Side-chain swaps in a minibinder for a RinA family activator

The binder covered a largely helical surface on its target, a RinA family phage transcriptional activator from Bacillaceae. That surface mixed hydrophobic side chains, charged groups and accessible backbone. Every structure and effect on binding described here came from a computer model and its interface score, with nothing measured at the bench.

Target sequence: MFFIDLDKQERKKMIKIIEKHLKNYNNYKVAAINIKKQIERLLPPQKMPEGTRRVTAVGNHEILENELTELEILMASIERAIAELSSIEKEFIQYRYFNSWSIEKSAMEIGYNDKALFTIRNQAMDKLIISLGGLVFTEFSKETEKIN

Starting minibinder, 94 residues: MAEIKLSKEMLEKLEKLLEDKSPEMRKKAIKKLKDSGIANIRRAMAKGNEKLIEVNIENLEALASSPEGKVKLEAFKELYKAVKKEEKEEKKKQ

Predicted complex (target, then binder):
């Protein structure tokens, strides 16, 4: 029965990465809204001389556009993955991570005991580990840096 | 049961991405990426959840604007094809 311990440690690391993204999902949404507003402010129409805005405004616009694109891709990836969860699993994600409720409050609202809630959480995470594998694989580069 | 291996071309692309790492670190990182990809695919297929693999591919495609993202997408697709081929061959032997 000793093969499971290494698999459990990797599973725990993957779940931590997923939980970080789920906990920050609403922050990603707020950041995207704020970046869109900053982009609108950096694109004043034809009042500025072409030479004065091209060095600073163009560079900042590209940085903000790239940041917005990255956030939108991340949010869409999370949304696509959540769409494949069962209704109860979606409710758990909403309460536990998007509402930041405690496990106890989430269990009470769903109407399940702690054992049943833990089962729902594990089932959801097993699905998210698969569907968000691209995000987990990206984090492997940081894991190899730890060995340094 | 034969061990799934990444193609020589895929290994060369992965090693190039990790050329700043020591040879031992590159080998470990590539093995981790391979083993975790195979495990995720086998877990999904065993539970009849191949739709989740397709969602992961969509997510990887969205990230493939970078050279690193493209190589990781290609590696995952290669592993998916290899696991599916191995399963079909094992069913024929039964």
């Amino acid at each position: 029965m000793f093969f499971i311990d290494l698999d459990k440690q990797e599973r725990k690391k993957m779940i931590k990465i997923i939980e970080k993204h789920l906990k920050n999902y609403n922050n990603y949404k707020v950041a995207a809204i704020n970046i869109k507003k900053q982009i609108e402010r950096l694109l004043p129409p034809q009042k500025m001389p072409e030479g004065t805005r091209r060095v600073t405004a163009v560079g900042n616009h590209e940085i903000l556009e790239n940041e917005l694109t990255e956030l939108e891709i991340l949010m869409a990836s999370i949304e696509r993955a959540i769409a494949e969860l069962s209704s109860i699993e979606k409710e758990f994600i909403q309460y536990r991570y998007f509402n930041s409720w405690s496990i106890e409050k989430s269990a009470m609202e769903i109407g399940y005991n702690d054992k049943a809630l833990f089962t729902i959480r594990n089932q959801a995470m097993d699905k998210l580990i698969i569907s968000l594998g691209g995000l987990v694989f990206t984090e492997f580069s940081k894991e190899t840096e730890k060995i340094n | 049961m034969a061990e799934i291996k990444l193609s020589k071309e895929m290994l060369e692309k992965l090693e190039k991405l990790l050329e700043d790492k020591s040879p031992e670190m590159r080998k470990k990182a590539i093995k981790k990426l391979k083993d975790s990809g195979i495990a995720n695919i086998r877990r999904a297929m065993a539970k009849g959840n191949e739709k989740l693999i397709e969602v992961n591919i969509e997510n990887l495609e969205a990230l493939a604007s970078s050279p690193e993202g493209k190589v990781k997408l290609e590696a995952f697709k290669e592993l998916y094809k290899a696991v599916k081929k191995e399963e079909k061959e094992e069913k024929k032997k039964q």

At the start, the binder's third helix lay against target I73, S77, R80, E84 and the stretch from K127 to G134, while its second helix reached target D126 and I130. Each candidate made one swap in the incumbent, the best binder so far, and was compared with it.

Candidate 1. N59→Q lengthened a helix 3 residue that rested on target S77 and hydrogen-bonded to target R80 and the S131 backbone. The swap was predicted to weaken binding and was dropped. Glutamine kept the backbone bond and reached target L132, but the R80 bond disappeared and the binder shifted. The extra carbon probably misplaced the amide.

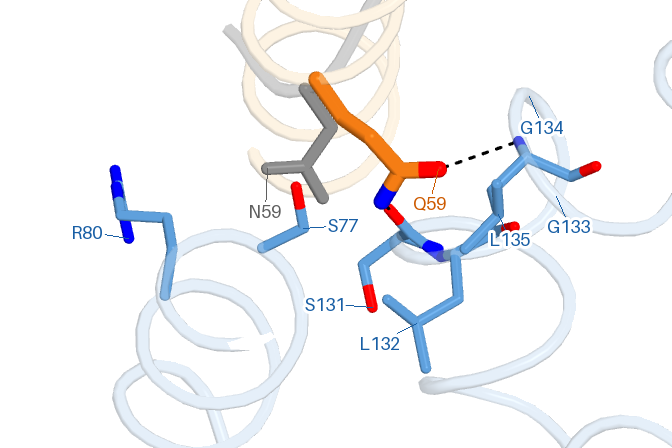
N59→Q near target S77, R80 and S131, with the old side chain gray, the new one orange and target residues blue. Here and below, any dashes link polar atoms that lie close in one sampled model; the text counts only contacts that most of the models share.

Candidate 2. N40→S shortened a helix 2 residue that grazed target I129, I130 and F137. It was predicted to be neutral, so the incumbent stayed. In a shifted pose, serine brushed target F3, I4 and D5, suggesting that one marginal set of contacts had replaced another.

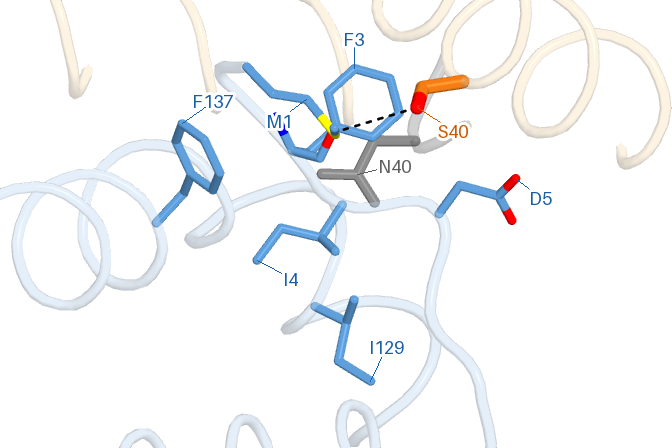
N40→S with target F3, I4, D5, I129 and F137.

Candidate 3. N59→L put a hydrocarbon in place of the amide bonded to target R80 and S131. This candidate was far inferior by the score and had no reliable docked arrangement. Leucine is close to asparagine in size, so its side chain's inability to form hydrogen bonds was the likely problem.

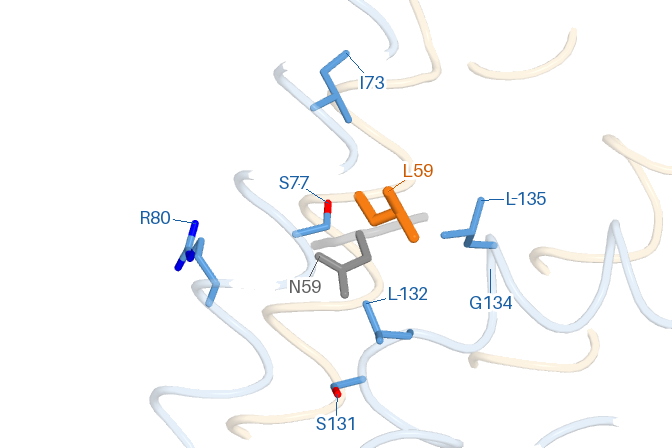
N59→L beside target S77, R80 and S131.

Candidate 4. N56→I replaced the helix 3 residue that lay against target S131 and hydrogen-bonded to the backbone of target G133 and G134. Predicted binding weakened sharply, and the model could not place the binder with confidence. Glycines leave backbone accessible to a small amide, a role that branched, nonpolar isoleucine presumably could not fill.

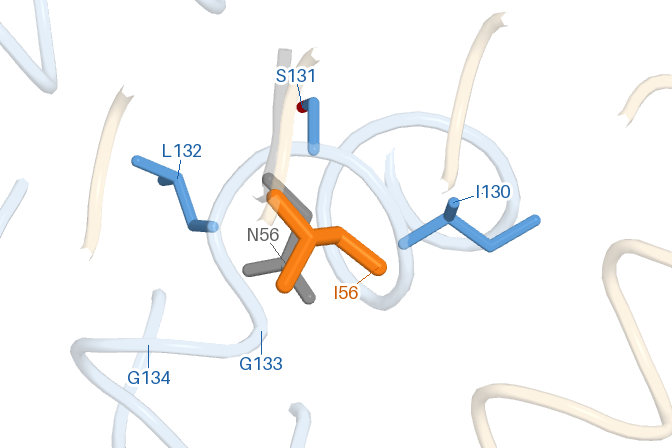
N56→I beside target S131, G133 and G134.

Candidate 5. L33→K added a charge at a helix 2 position with no consistent target contact. The score was essentially unchanged, and leucine was retained. Lysine only skimmed target F2. As the binder shifted, its N56 replaced its A44 against target I130 and its V55 left target E84, changes that may have roughly balanced.

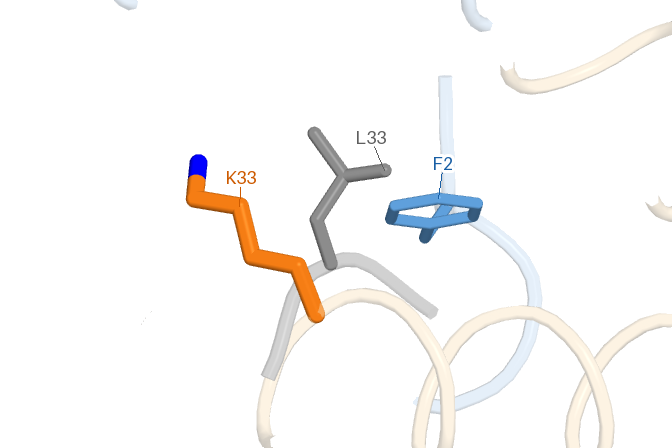
L33→K near target F2, with the old binder overlaid on the new pose.

Candidate 6. E68→S removed a helix 4 charge that had no lasting contact with the target. It was predicted to strengthen binding and became part of the incumbent. Serine made no steady contact either, but the binder repositioned. Its K32 formed a salt bridge with target E10, its L33 met target F137 and its R43 met target I130, while its V55 left target E84. The benefit seemed indirect, arising from closer engagement of helix 2.

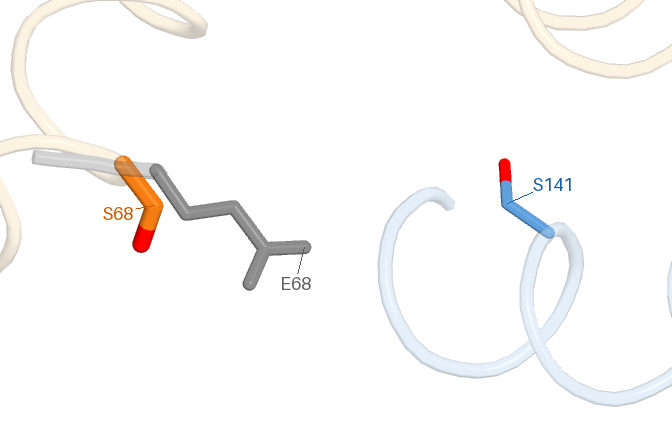
E68→S with target S141.

Candidate 7. A29→L enlarged a helix 2 residue that lacked a steady target partner. The swap was predicted to be strongly deleterious. Leucine only grazed target T144, the pose moved, and binder K32 lost its bridge to target E10. The added bulk may have nudged the helix out of position.

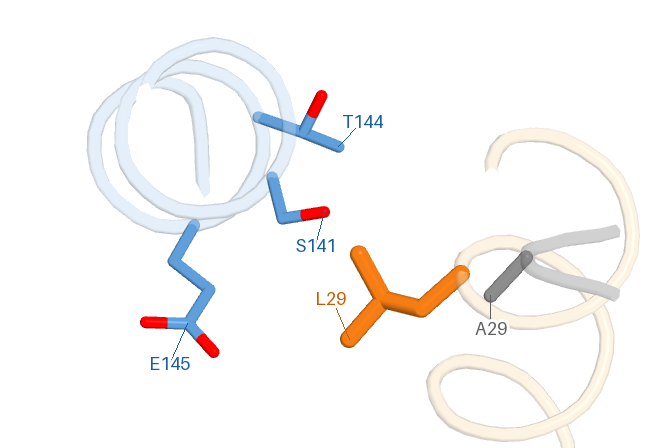
A29→L near target S141, T144 and E145.

Candidate 8. N49→E put an acid in the loop between helices 2 and 3, where asparagine had no regular target contact. Far superior by the score, this became the incumbent, with E68→S retained. Glutamate lightly touched target K127, binder D35 gained contact with target I4, and binder L52 left target S131. Attraction to the lysine's positive charge may have helped, but such slight contact did not fully explain so large a gain.

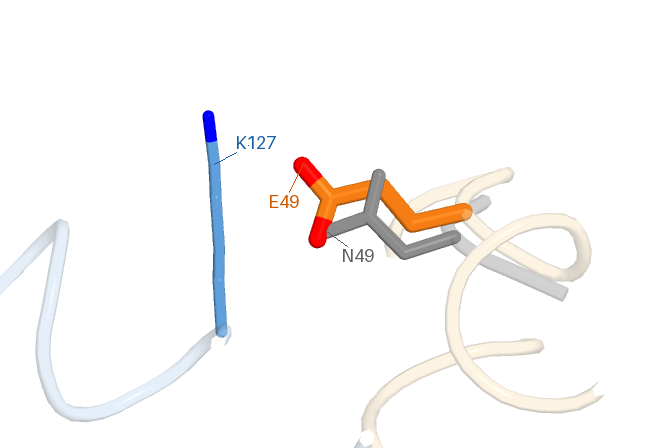
N49→E with target K127.

Candidate 9. S36→F introduced an aromatic ring on helix 2, where serine had rested against target F137. It was predicted to be beneficial and was carried forward. Phenylalanine kept that partner and added target L6, M14, I129 and G133. Covering this hydrophobic patch probably outweighed the contacts lost by binder D35, A39 and L60.

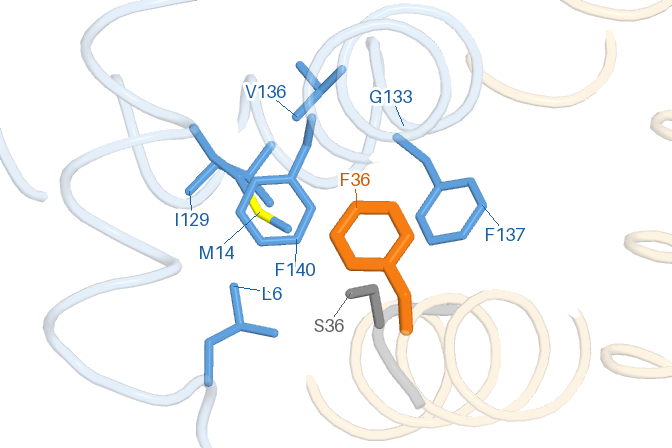
S36→F among target L6, M14, I129, G133 and F137.

Candidate 10. N59→S shortened the asparagine, which now hydrogen-bonded to target S77, R80 and the S131 backbone. The result was inferior by the score. Serine held the S77 and R80 bonds but lost the backbone bond, and binder K32 lost its salt bridge. Serine was apparently too short to span this polar site.

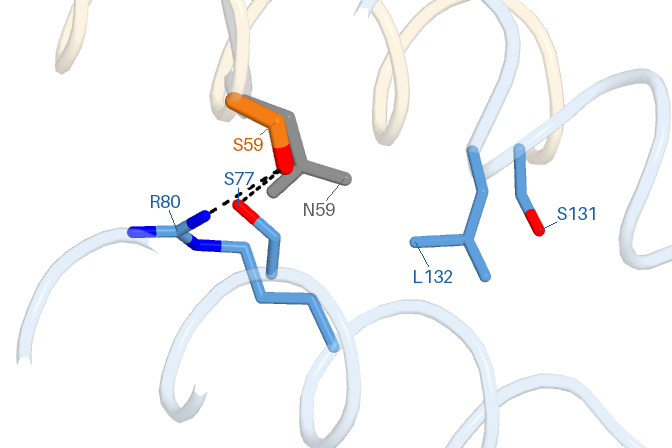
N59→S beside target S77, R80 and S131.

Candidate 11. L52→V trimmed a helix 3 side chain nestled against target K127 and I130. It was predicted to weaken binding greatly, and no dependable pose emerged. Valine may have fallen short of the isoleucine and the lysine's hydrocarbon stem, and it also suits helices less well than leucine.

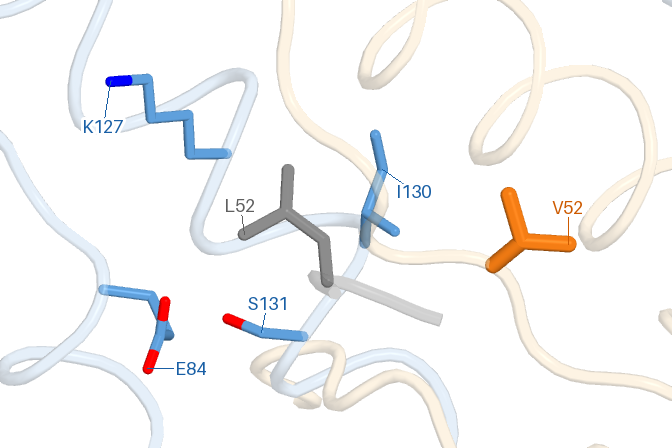
L52→V overlaid on the earlier pose, near target K127 and I130.

Candidate 12. N56→T placed a hydroxyl side chain where the amide had bonded to the backbone of target G133 and G134. By the score, it was much inferior. Threonine bonded to the target I130 backbone instead, and in the shifted pose binder K32, F36 and N40 each lost packing. Together with the isoleucine result, this suggested that the site needed asparagine's shape as well as its polarity.

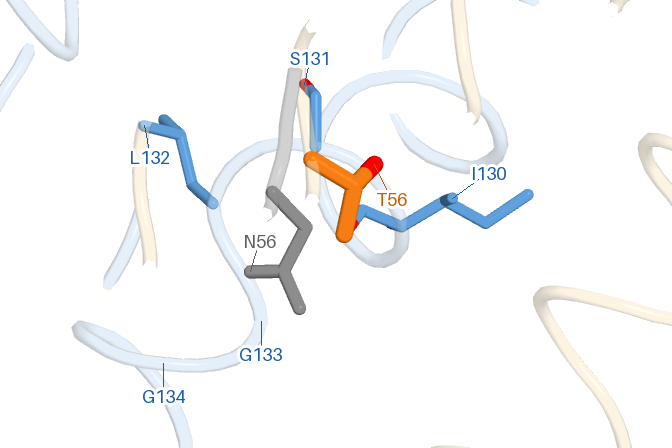
N56→T beside target I130, G133 and G134.

Candidate 13. R43→E reversed the charge of a helix 2 residue that now leaned on target I4. The predicted effect was severely deleterious. Glutamate touched target I130 but sat close to target D126, another acid. Repulsion plausibly contributed to a shift that cost binder K32 its salt bridge and binder N56 its bond to target G133.

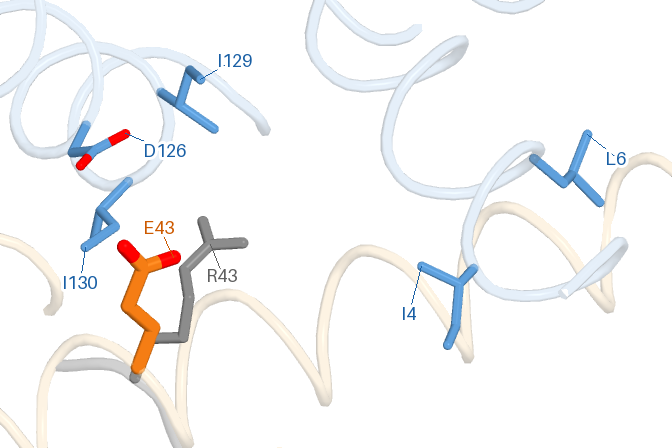
R43→E near target I4, D126 and I130.

Candidate 14. R43→N exchanged the same arginine, lying against target I4, for a short neutral amide. Predicted binding was much weaker. Asparagine touched target F3 instead, and the pose held. Since no acid was introduced here, losing arginine's reach or positive charge probably mattered in itself.

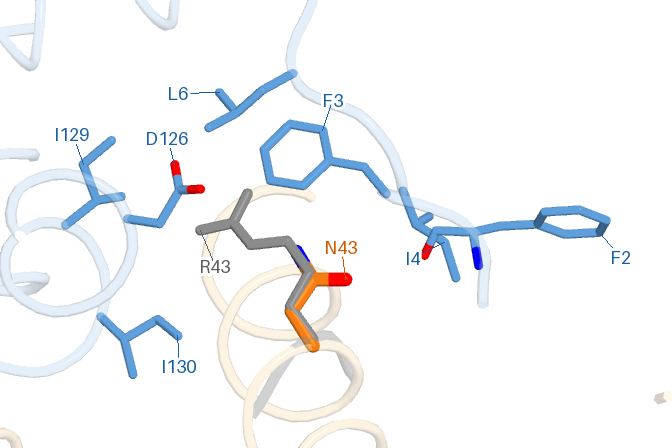
R43→N near target F3, I4 and D126.

Candidate 15. K51→Y replaced a helix 3 lysine that lay against target E84. The candidate was far inferior by the score, and its placement was uncertain. A flexible, positive side chain likely suited the acidic neighbour better than a bulky ring, although no salt bridge had been modelled there.

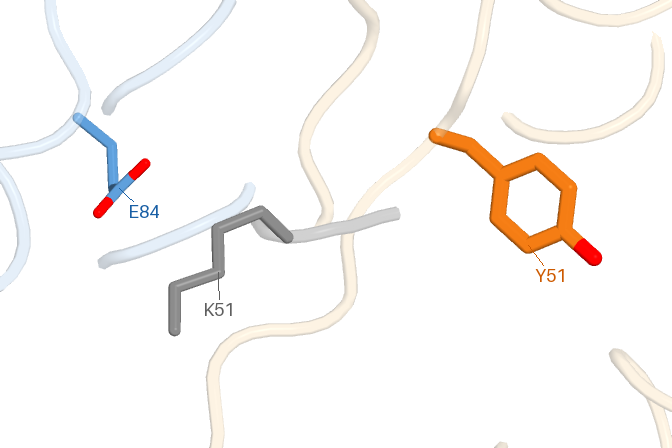
K51→Y overlaid on the earlier pose, beside target E84.

Candidate 16. K32→L changed the helix 2 residue that formed a salt bridge with target E10 and rested on target F137. This was predicted to be highly deleterious, with no trustworthy pose to inspect. Leucine could offer hydrophobic surface but no charge, which pointed to the salt bridge as the important loss.

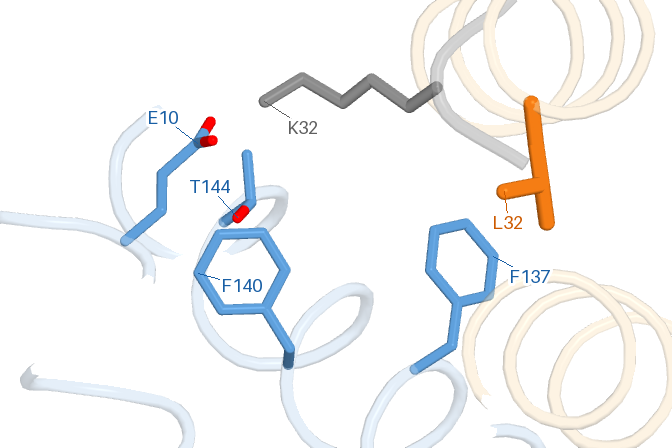
K32→L overlaid on the earlier pose, near target E10 and F137.

Candidate 17. R43→F substituted a large hydrophobic ring for the arginine touching target I4. The swap was predicted to weaken binding substantially. Phenylalanine found no steady partner, and the binder moved, separating its K32 from target E10 and its F36 and N40 from target I129. Bulk alone apparently could not replace a long, positive side chain.

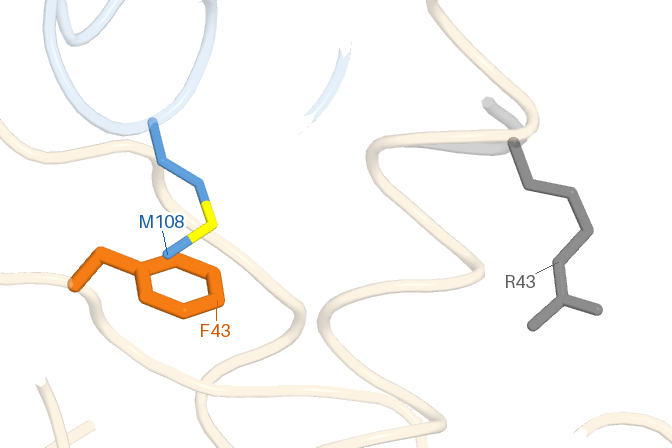
R43→F with target M108, the old binder overlaid on the new pose.

The best design overall was candidate 9, carrying S36→F + N49→E + E68→S. It was far superior to the start by the score, and its interface was predicted with confidence.

Final sequence: MAEIKLSKEMLEKLEKLLEDKSPEMRKKAIKKLKDFGIANIRRAMAKGEEKLIEVNIENLEALASSPSGKVKLEAFKELYKAVKKEEKEEKKKQ

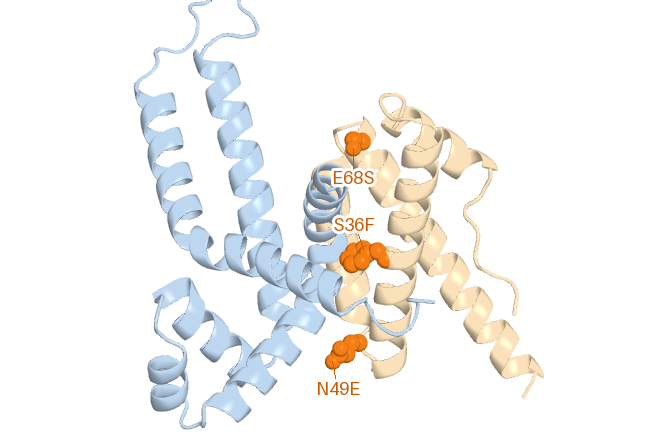
The final complex, with the target pale blue, the binder pale orange and the side chains of S36→F + N49→E + E68→S as orange spheres.

The predictions favored a binder that engaged this target with both helix 2 and helix 3. On helix 3, they preferred asparagine at binder position 56 for the backbone of target G133 and G134, and at 59 for target S77, R80 and S131. Nearby, they favored leucine at binder position 52 against target K127 and I130, and lysine at 51 beside target E84. On helix 2, they favored an aromatic ring at binder position 36 for the hydrophobic patch around target I129 and F137, lysine at 32 for target E10, and arginine at 43 against target I4. Glutamate at binder position 49 and serine at 68 also helped the score, despite little direct contact.

The changes to avoid in the binder, according to these predictions, were reshaping either helix 3 asparagine or making it nonpolar, shortening L52, adding bulk at A29, and giving up the long, positive side chains at 32, 43 and 51.